Q: The target is a polyketide cyclase/dehydrase from Halobacteria.

Target sequence: MATTTIEETHVSKVFVAADYRTVWEYITDPMNVPECYPNWTTSVAPEKRHYRGVGTRGDEFTMTPHLDEESGVVDFEIDAGSPVERPRSRLFAIDEHHCLLIHLAVRWEGVDDHGWQEHKRETDEDLGRMKRLVEIDS

Starting nanobody, numbered sequentially: QLQLVESGGGLVQAGGSLRLSCTASGSTNNMGWFRQGPGKEREFVAYILRLSDSTYYADSVKGRFTISRDNAKNTLYLQMNSLKSEDTAVYYCAASQVGGTTVPYVWGKGTRVTVSS

A: All structures and binding effects here are computed, not measured.

Q: Take Tyr47→Phe + Leu49→Ile + Ser96→Tyr + Thr102→Leu. Binder Tyr47 and Ser96 hydrogen-bond to target Asp29, and Tyr47 and Leu49 rest on target Met31. Leu49 also meets target Glu35, while Thr102 grazes target Tyr51. Does this variant gain or lose predicted affinity?

A: It loses predicted affinity, and no reliable binding arrangement emerges. Removing both hydroxyls that bond to Asp29 may contribute, but no edit can be singled out.

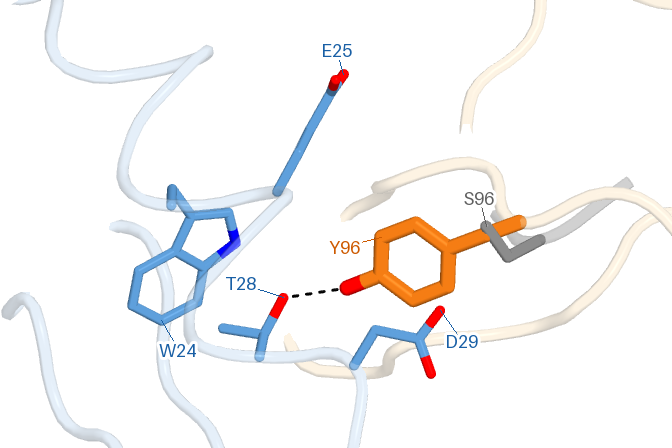
Ser96→Tyr near target Trp24, Glu25, Thr28 and Asp29, with the old side chain gray, the new one orange and target residues blue. Each close-up shows one of several predicted models, with close polar atoms joined by dashes; some don't hold up in repeat predictions, and the text doesn't count them.

Q: Rate Tyr47→Leu + Tyr56→Ile + Thr102→Ala + Tyr105→Glu: helps, hurts, or neutral? Binder Tyr47 and Thr102 sit as before, Tyr56 lies against target Pro34, and Tyr105 brushes target Met31, Pro46 and Tyr51.

A: It hurts predicted binding badly. With no dependable placement, contacts cannot explain why, though losing three aromatic rings plausibly strips away useful packing surface.

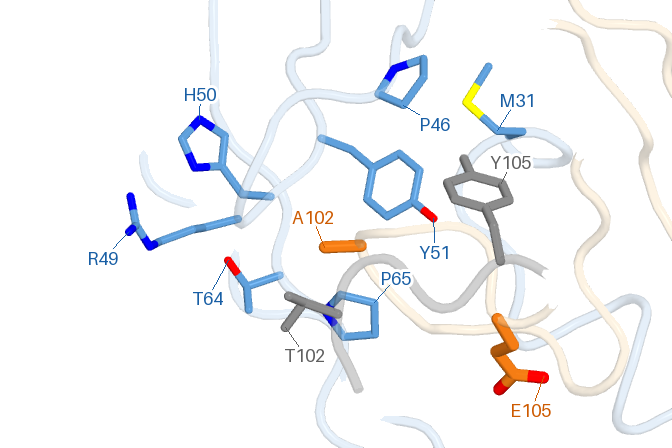
Thr102→Ala + Tyr105→Glu, with target residues including Met31, Pro46 and Tyr51.

Q: Binder Val98 packs against target Trp24. Would Val98→Arg be expected to raise or lower binding?

A: Raise it, most likely, making this the incumbent. Arg98 only skims target Glu25, but the binder shifts. Its Phe34 gains target Ala45, its Phe44 gains target Ser43, and its Tyr47 bonds to the target's Val44 backbone, while its Leu51 leaves target Leu133. The benefit may come from this reseating and from positive charge near an acidic helix.

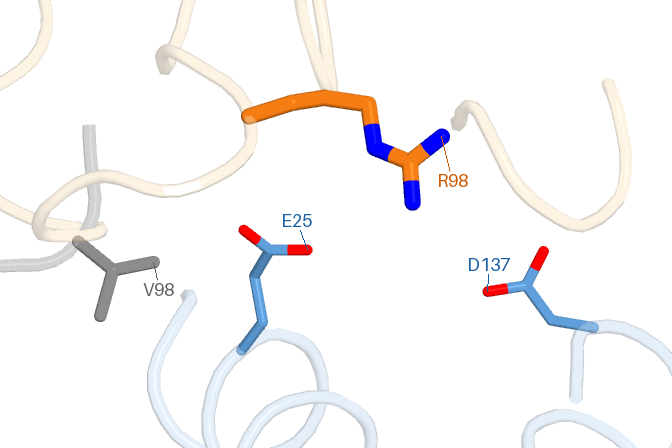
Val98→Arg with target Glu25 and Asp137, the old binder overlaid on the new pose.

Q: Binder Ser52 hydrogen-bonds to target Glu35. Does Ser52→Asn damage binding?

A: It does; predicted binding suffers greatly. Asn52 loses that bond and hardly reaches target Leu133 and Asp137. Contacts with target Ser43, Val44 and Arg21 also go, suggesting that the amide fits poorly and disturbs the wider interface.

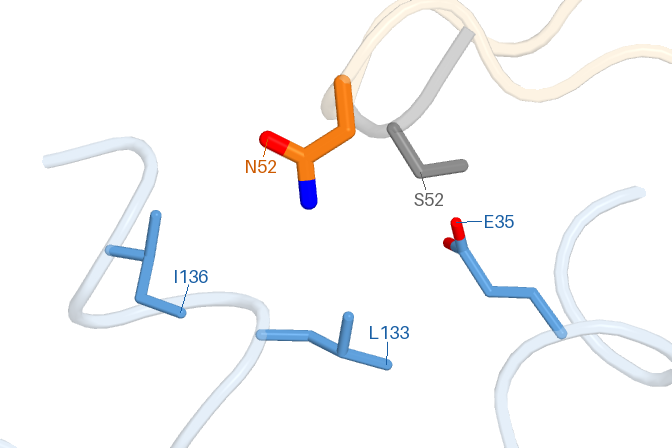
Ser52→Asn beside target Glu35, Leu133 and Ile136.

Q: Met31→Phe + Ser52→Asn replaces that same serine along with binder Met31, which lightly touches the target's own Met31. Is affinity gained or lost?

A: Predicted affinity falls below the incumbent's. Phe31 finds no lasting partner. Asn52 does bond to target Glu35 here, but binder Tyr56 loses its bond to that residue's backbone. Keeping a hydrogen bond at position 52 is apparently not enough.

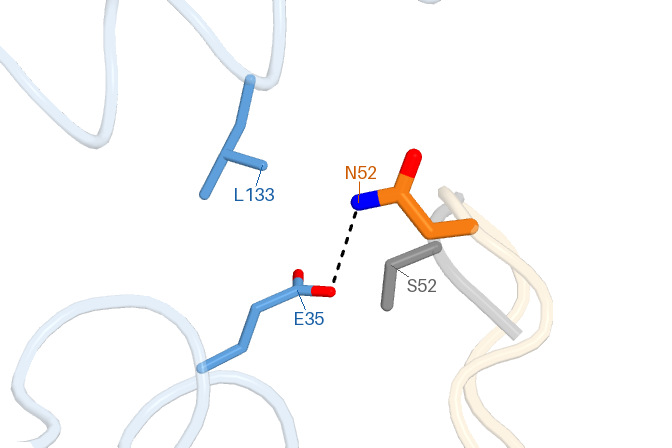
Ser52→Asn with target Glu35 and Leu133.

Q: Binder Gln97 grazes target Glu25, and the backbone of binder Gly99 bonds to target Arg21 and Glu25. How does Gln97→Tyr + Gly99→His rate?

A: It hurts modelled binding. Tyr97 makes no steady contact, His99 bonds only to Glu25, and packing against target Ser43 and Asp29 disappears. Two bulky rings may restrict how this loop settles against the helix.

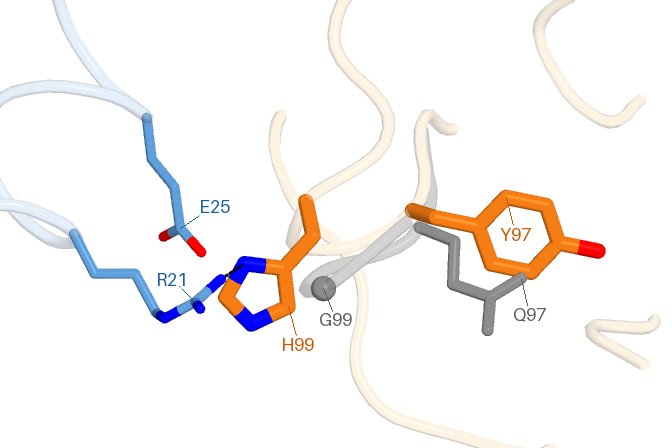
Gln97→Tyr + Gly99→His near target Arg21 and Glu25, the old binder overlaid on the new pose.

Q: Would Gln97→His alone, replacing that light touch on target Glu25, be expected to raise or lower binding?

A: Lower it, most likely. His97 has no consistent partner, and the contacts gained with target Ser43, Val44 and Ala45 vanish. Glutamine may support the loop's shape better than either ring does.

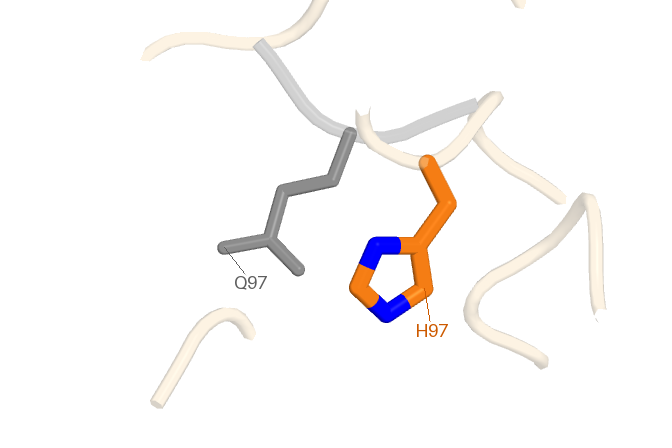
Gln97→His, with no target residue near enough to draw.

Q: Does Ser52→Leu + Thr101→Ser damage binding? Binder Ser52 has its bond to target Glu35, and Thr101 just reaches target Arg21.

A: It doesn't; predicted binding improves, and both edits join the incumbent. Leu52 packs against target Glu35 and Leu133, binder Leu51 regains Leu133, and Ser101 has no stable contact. Nonpolar packing plausibly outweighs the lost hydrogen bond, although neither edit is isolated.

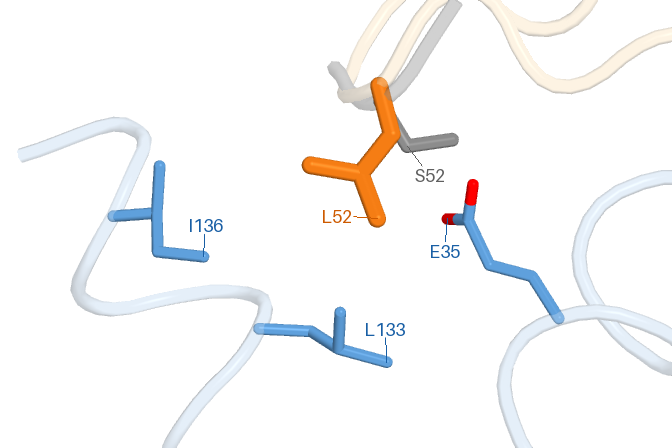
Ser52→Leu beside target Glu35, Leu133 and Ile136.

Q: Consider Asn29→Tyr + Ser96→Lys + Thr102→Gly + Val103→Thr. Asn29 brushes target Glu25, and Ser96 bonds to target Asp29. Thr102 lies against target Glu25 and Asp29 and bonds to Thr28, while Val103 covers target Pro30 and Tyr51. Does the variant gain or lose affinity?

A: It gains predicted affinity and becomes the incumbent. Tyr29 rests on target Glu25 and bonds to target Asn32, and binder Ser101 now meets target Trp24. Lys96 only grazes target Asp29 and Tyr51, Gly102 skims target Leu67, and Thr103 has no steady partner. Binder Arg50 loses its salt bridge to target Asp137, Leu52 leaves target Leu133, and Gly100 loses its backbone bond to target Arg21. The tyrosine and a rearranged loop may repay those losses, but credit belongs to the set.

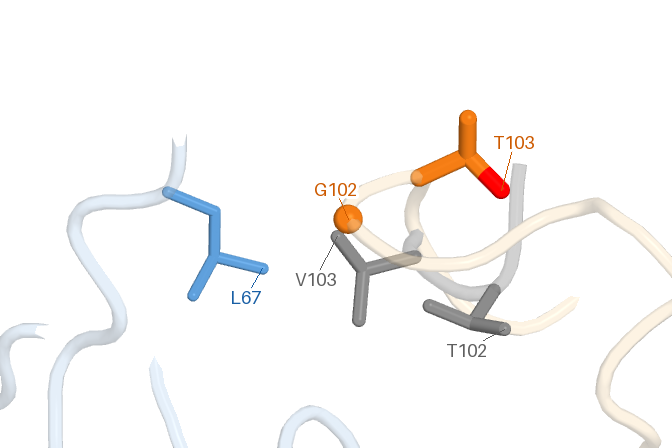
Thr102→Gly + Val103→Thr near target Leu67, the old binder overlaid on the new pose.

Q: Rate Tyr29→Phe, given that tyrosine's contacts with target Glu25 and Asn32.

A: It hurts computed binding. Phe29 packs against target Glu25 and Tyr26 but lacks the bond to Asn32, and binder Ser101 leaves target Trp24. Since only a hydroxyl is removed, that group probably helps position the ring.

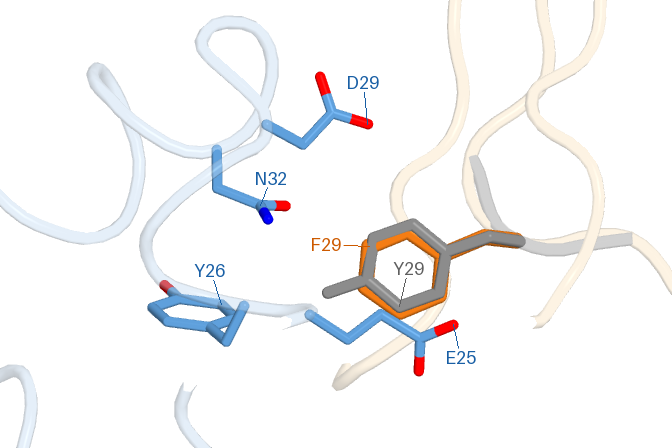
Tyr29→Phe among target Glu25, Tyr26, Asp29 and Asn32.

Q: Binder Ser54 bonds to target Glu35, while Tyr56 bonds to that glutamate's backbone and covers target Pro34. Would Ser54→Tyr + Tyr56→His raise or lower predicted binding?

A: Lower it sharply, most likely. Tyr54 lies against Glu35 without a hydrogen bond, His56 merely brushes target Thr42, and contacts with target Ser43 and Val44 go. The original pair probably holds Glu35 with a geometry these replacements cannot match.

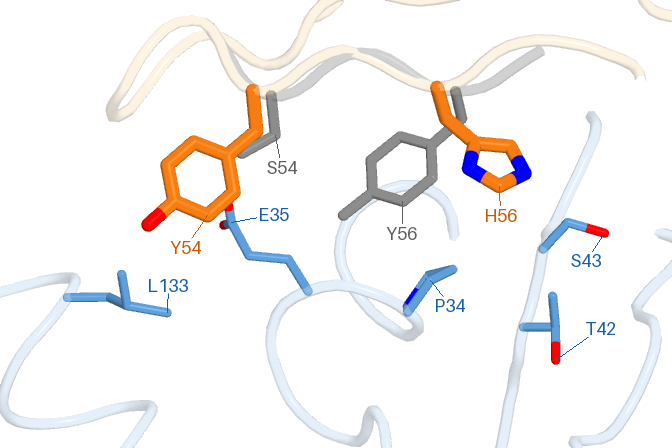
Ser54→Tyr + Tyr56→His with target Pro34, Glu35, Thr42, Ser43 and Leu133.

Q: Binder Asn30 bonds to target Asp29 and Asn32, and Leu49 sits against target Met31 and Glu35. Assess whether Asn30→Leu + Leu49→Gln damages binding.

A: It does; modelled binding suffers severely. No trustworthy pose remains to inspect. The likely problem is reversed chemistry, with a nonpolar group at a hydrogen-bonding site and a polar one at a packing site.

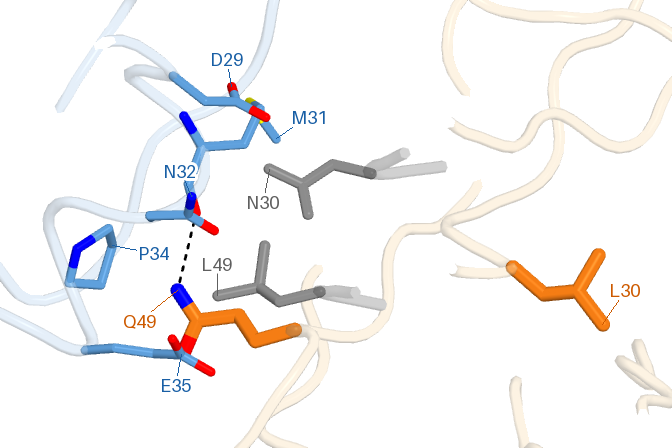
Asn30→Leu + Leu49→Gln with target Asp29, Met31, Asn32, Pro34 and Glu35.

Q: Tyr29→Trp + Tyr56→Val replaces one ring at target Glu25 and Asn32 and another at target Pro34 and Glu35. Is affinity gained or lost?

A: Much predicted affinity is lost. Trp29 spreads over target Thr22, Glu25 and Tyr26, bonding to Glu25, while Val56 meets target Ser43. Binder Arg98 switches its salt bridge from target Glu25 to Asp137. The new contacts seemingly cannot replace the two tyrosines' particular interactions.

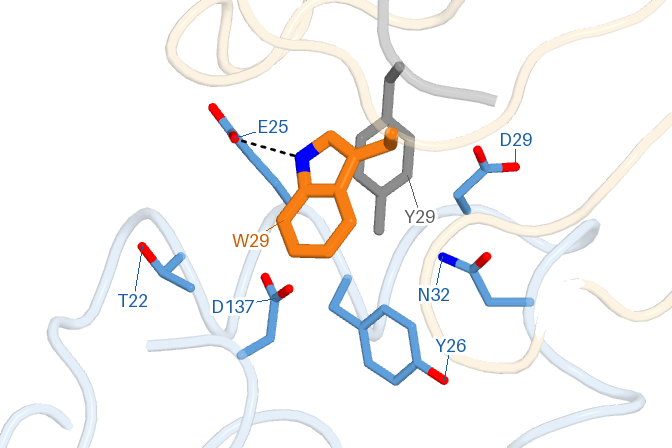
Tyr29→Trp with target residues including Thr22, Glu25, Tyr26 and Asn32.

Q: Rate Leu51→Arg + Leu52→Asp + Tyr56→Phe + Arg98→Lys. Leu51 touches target Tyr26, Leu133 and Asp137, Leu52 meets target Glu35, Tyr56 holds target Pro34 and Glu35, and Arg98 pairs with target Glu25.

A: It hurts predicted binding greatly. Arg51 retains Tyr26 and Leu133 and forms a salt bridge with Glu35, and Lys98 keeps the bridge to Glu25. However, Asp52 disengages, Phe56 scarcely touches Glu35, and contacts along the target's Ser43 to Ala45 strand are lost. Repulsion between Asp52 and Glu35, and the missing tyrosine hydroxyl, are plausible causes.

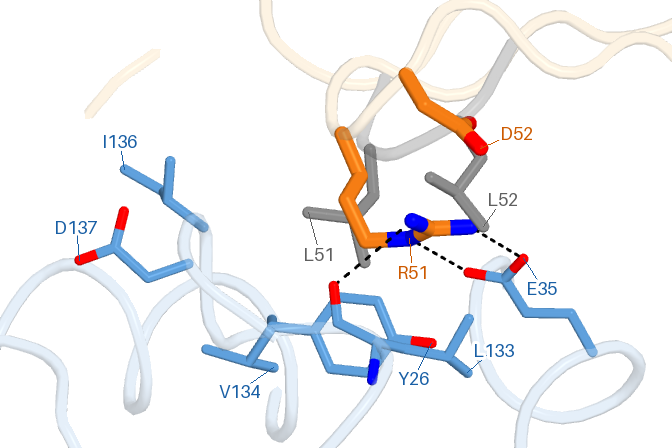
Leu51→Arg + Leu52→Asp with target residues including Tyr26, Glu35, Leu133 and Asp137.

Q: Binder Leu51 sits as just described, while Tyr105 now bonds to target Asp29 and packs against it and target Met31, Pro46 and Tyr51. Would Leu51→Ile + Tyr105→Ser be expected to raise or lower binding?

A: Lower it, most likely. Ile51 keeps leucine's partners and adds target Ile136, but Ser105 makes no lasting contact. The binder shifts, trading contacts at target Ser43, Val44 and Ala45 for others at Pro46 and Lys48. Losing the broad ring is the likelier cause, though it is not isolated.

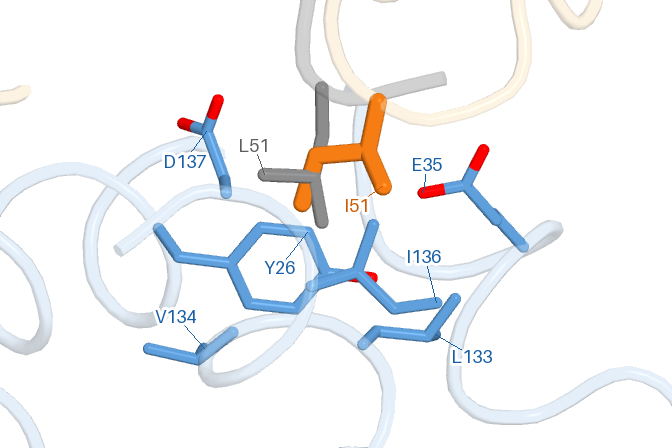
Leu51→Ile with target residues including Tyr26, Leu133, Ile136 and Asp137.

Q: Which design comes out best?

A: The incumbent, carrying Asn29→Tyr + Ser52→Leu + Ser96→Lys + Val98→Arg + Thr101→Ser + Thr102→Gly + Val103→Thr. It is predicted to bind far better than the start, with a confidently modelled interface.

Its sequence: QLQLVESGGGLVQAGGSLRLSCTASGSTYNMGWFRQGPGKEREFVAYILRLLDSTYYADSVKGRFTISRDNAKNTLYLQMNSLKSEDTAVYYCAAKQRGGSGTPYVWGKGTRVTVSS

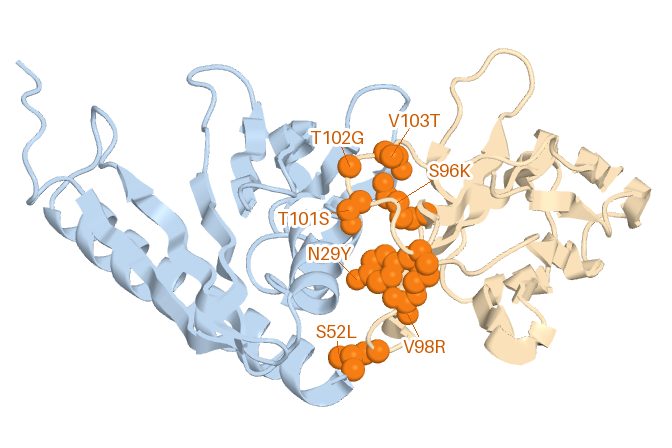
The final complex, with the target pale blue, the binder pale orange and side chains that differ from the start as orange spheres.

Q: What does this target want from a binder?

A: The predictions favor well-placed hydrogen bonds along its acidic face: binder Tyr29 to target Asn32, Asn30 to target Asp29 and Asn32, Tyr105 to target Asp29, and Ser54 and Tyr56 to target Glu35. Binder Arg98 adds positive charge beside target Glu25.

They also favor nonpolar packing from binder Leu49, Leu51 and Leu52 against the helices, and aromatic binder Phe34, Phe44, Tyr47 and Trp107 along the target's Ser43 to Pro46 strand, whose contacts erode in many poorer variants.

In the binder, they disfavor Phe29, Asn52 and a ring at position 97. Combined edits also argue, less directly, against making the leucines polar or taking rings or hydroxyls from the interface tyrosines.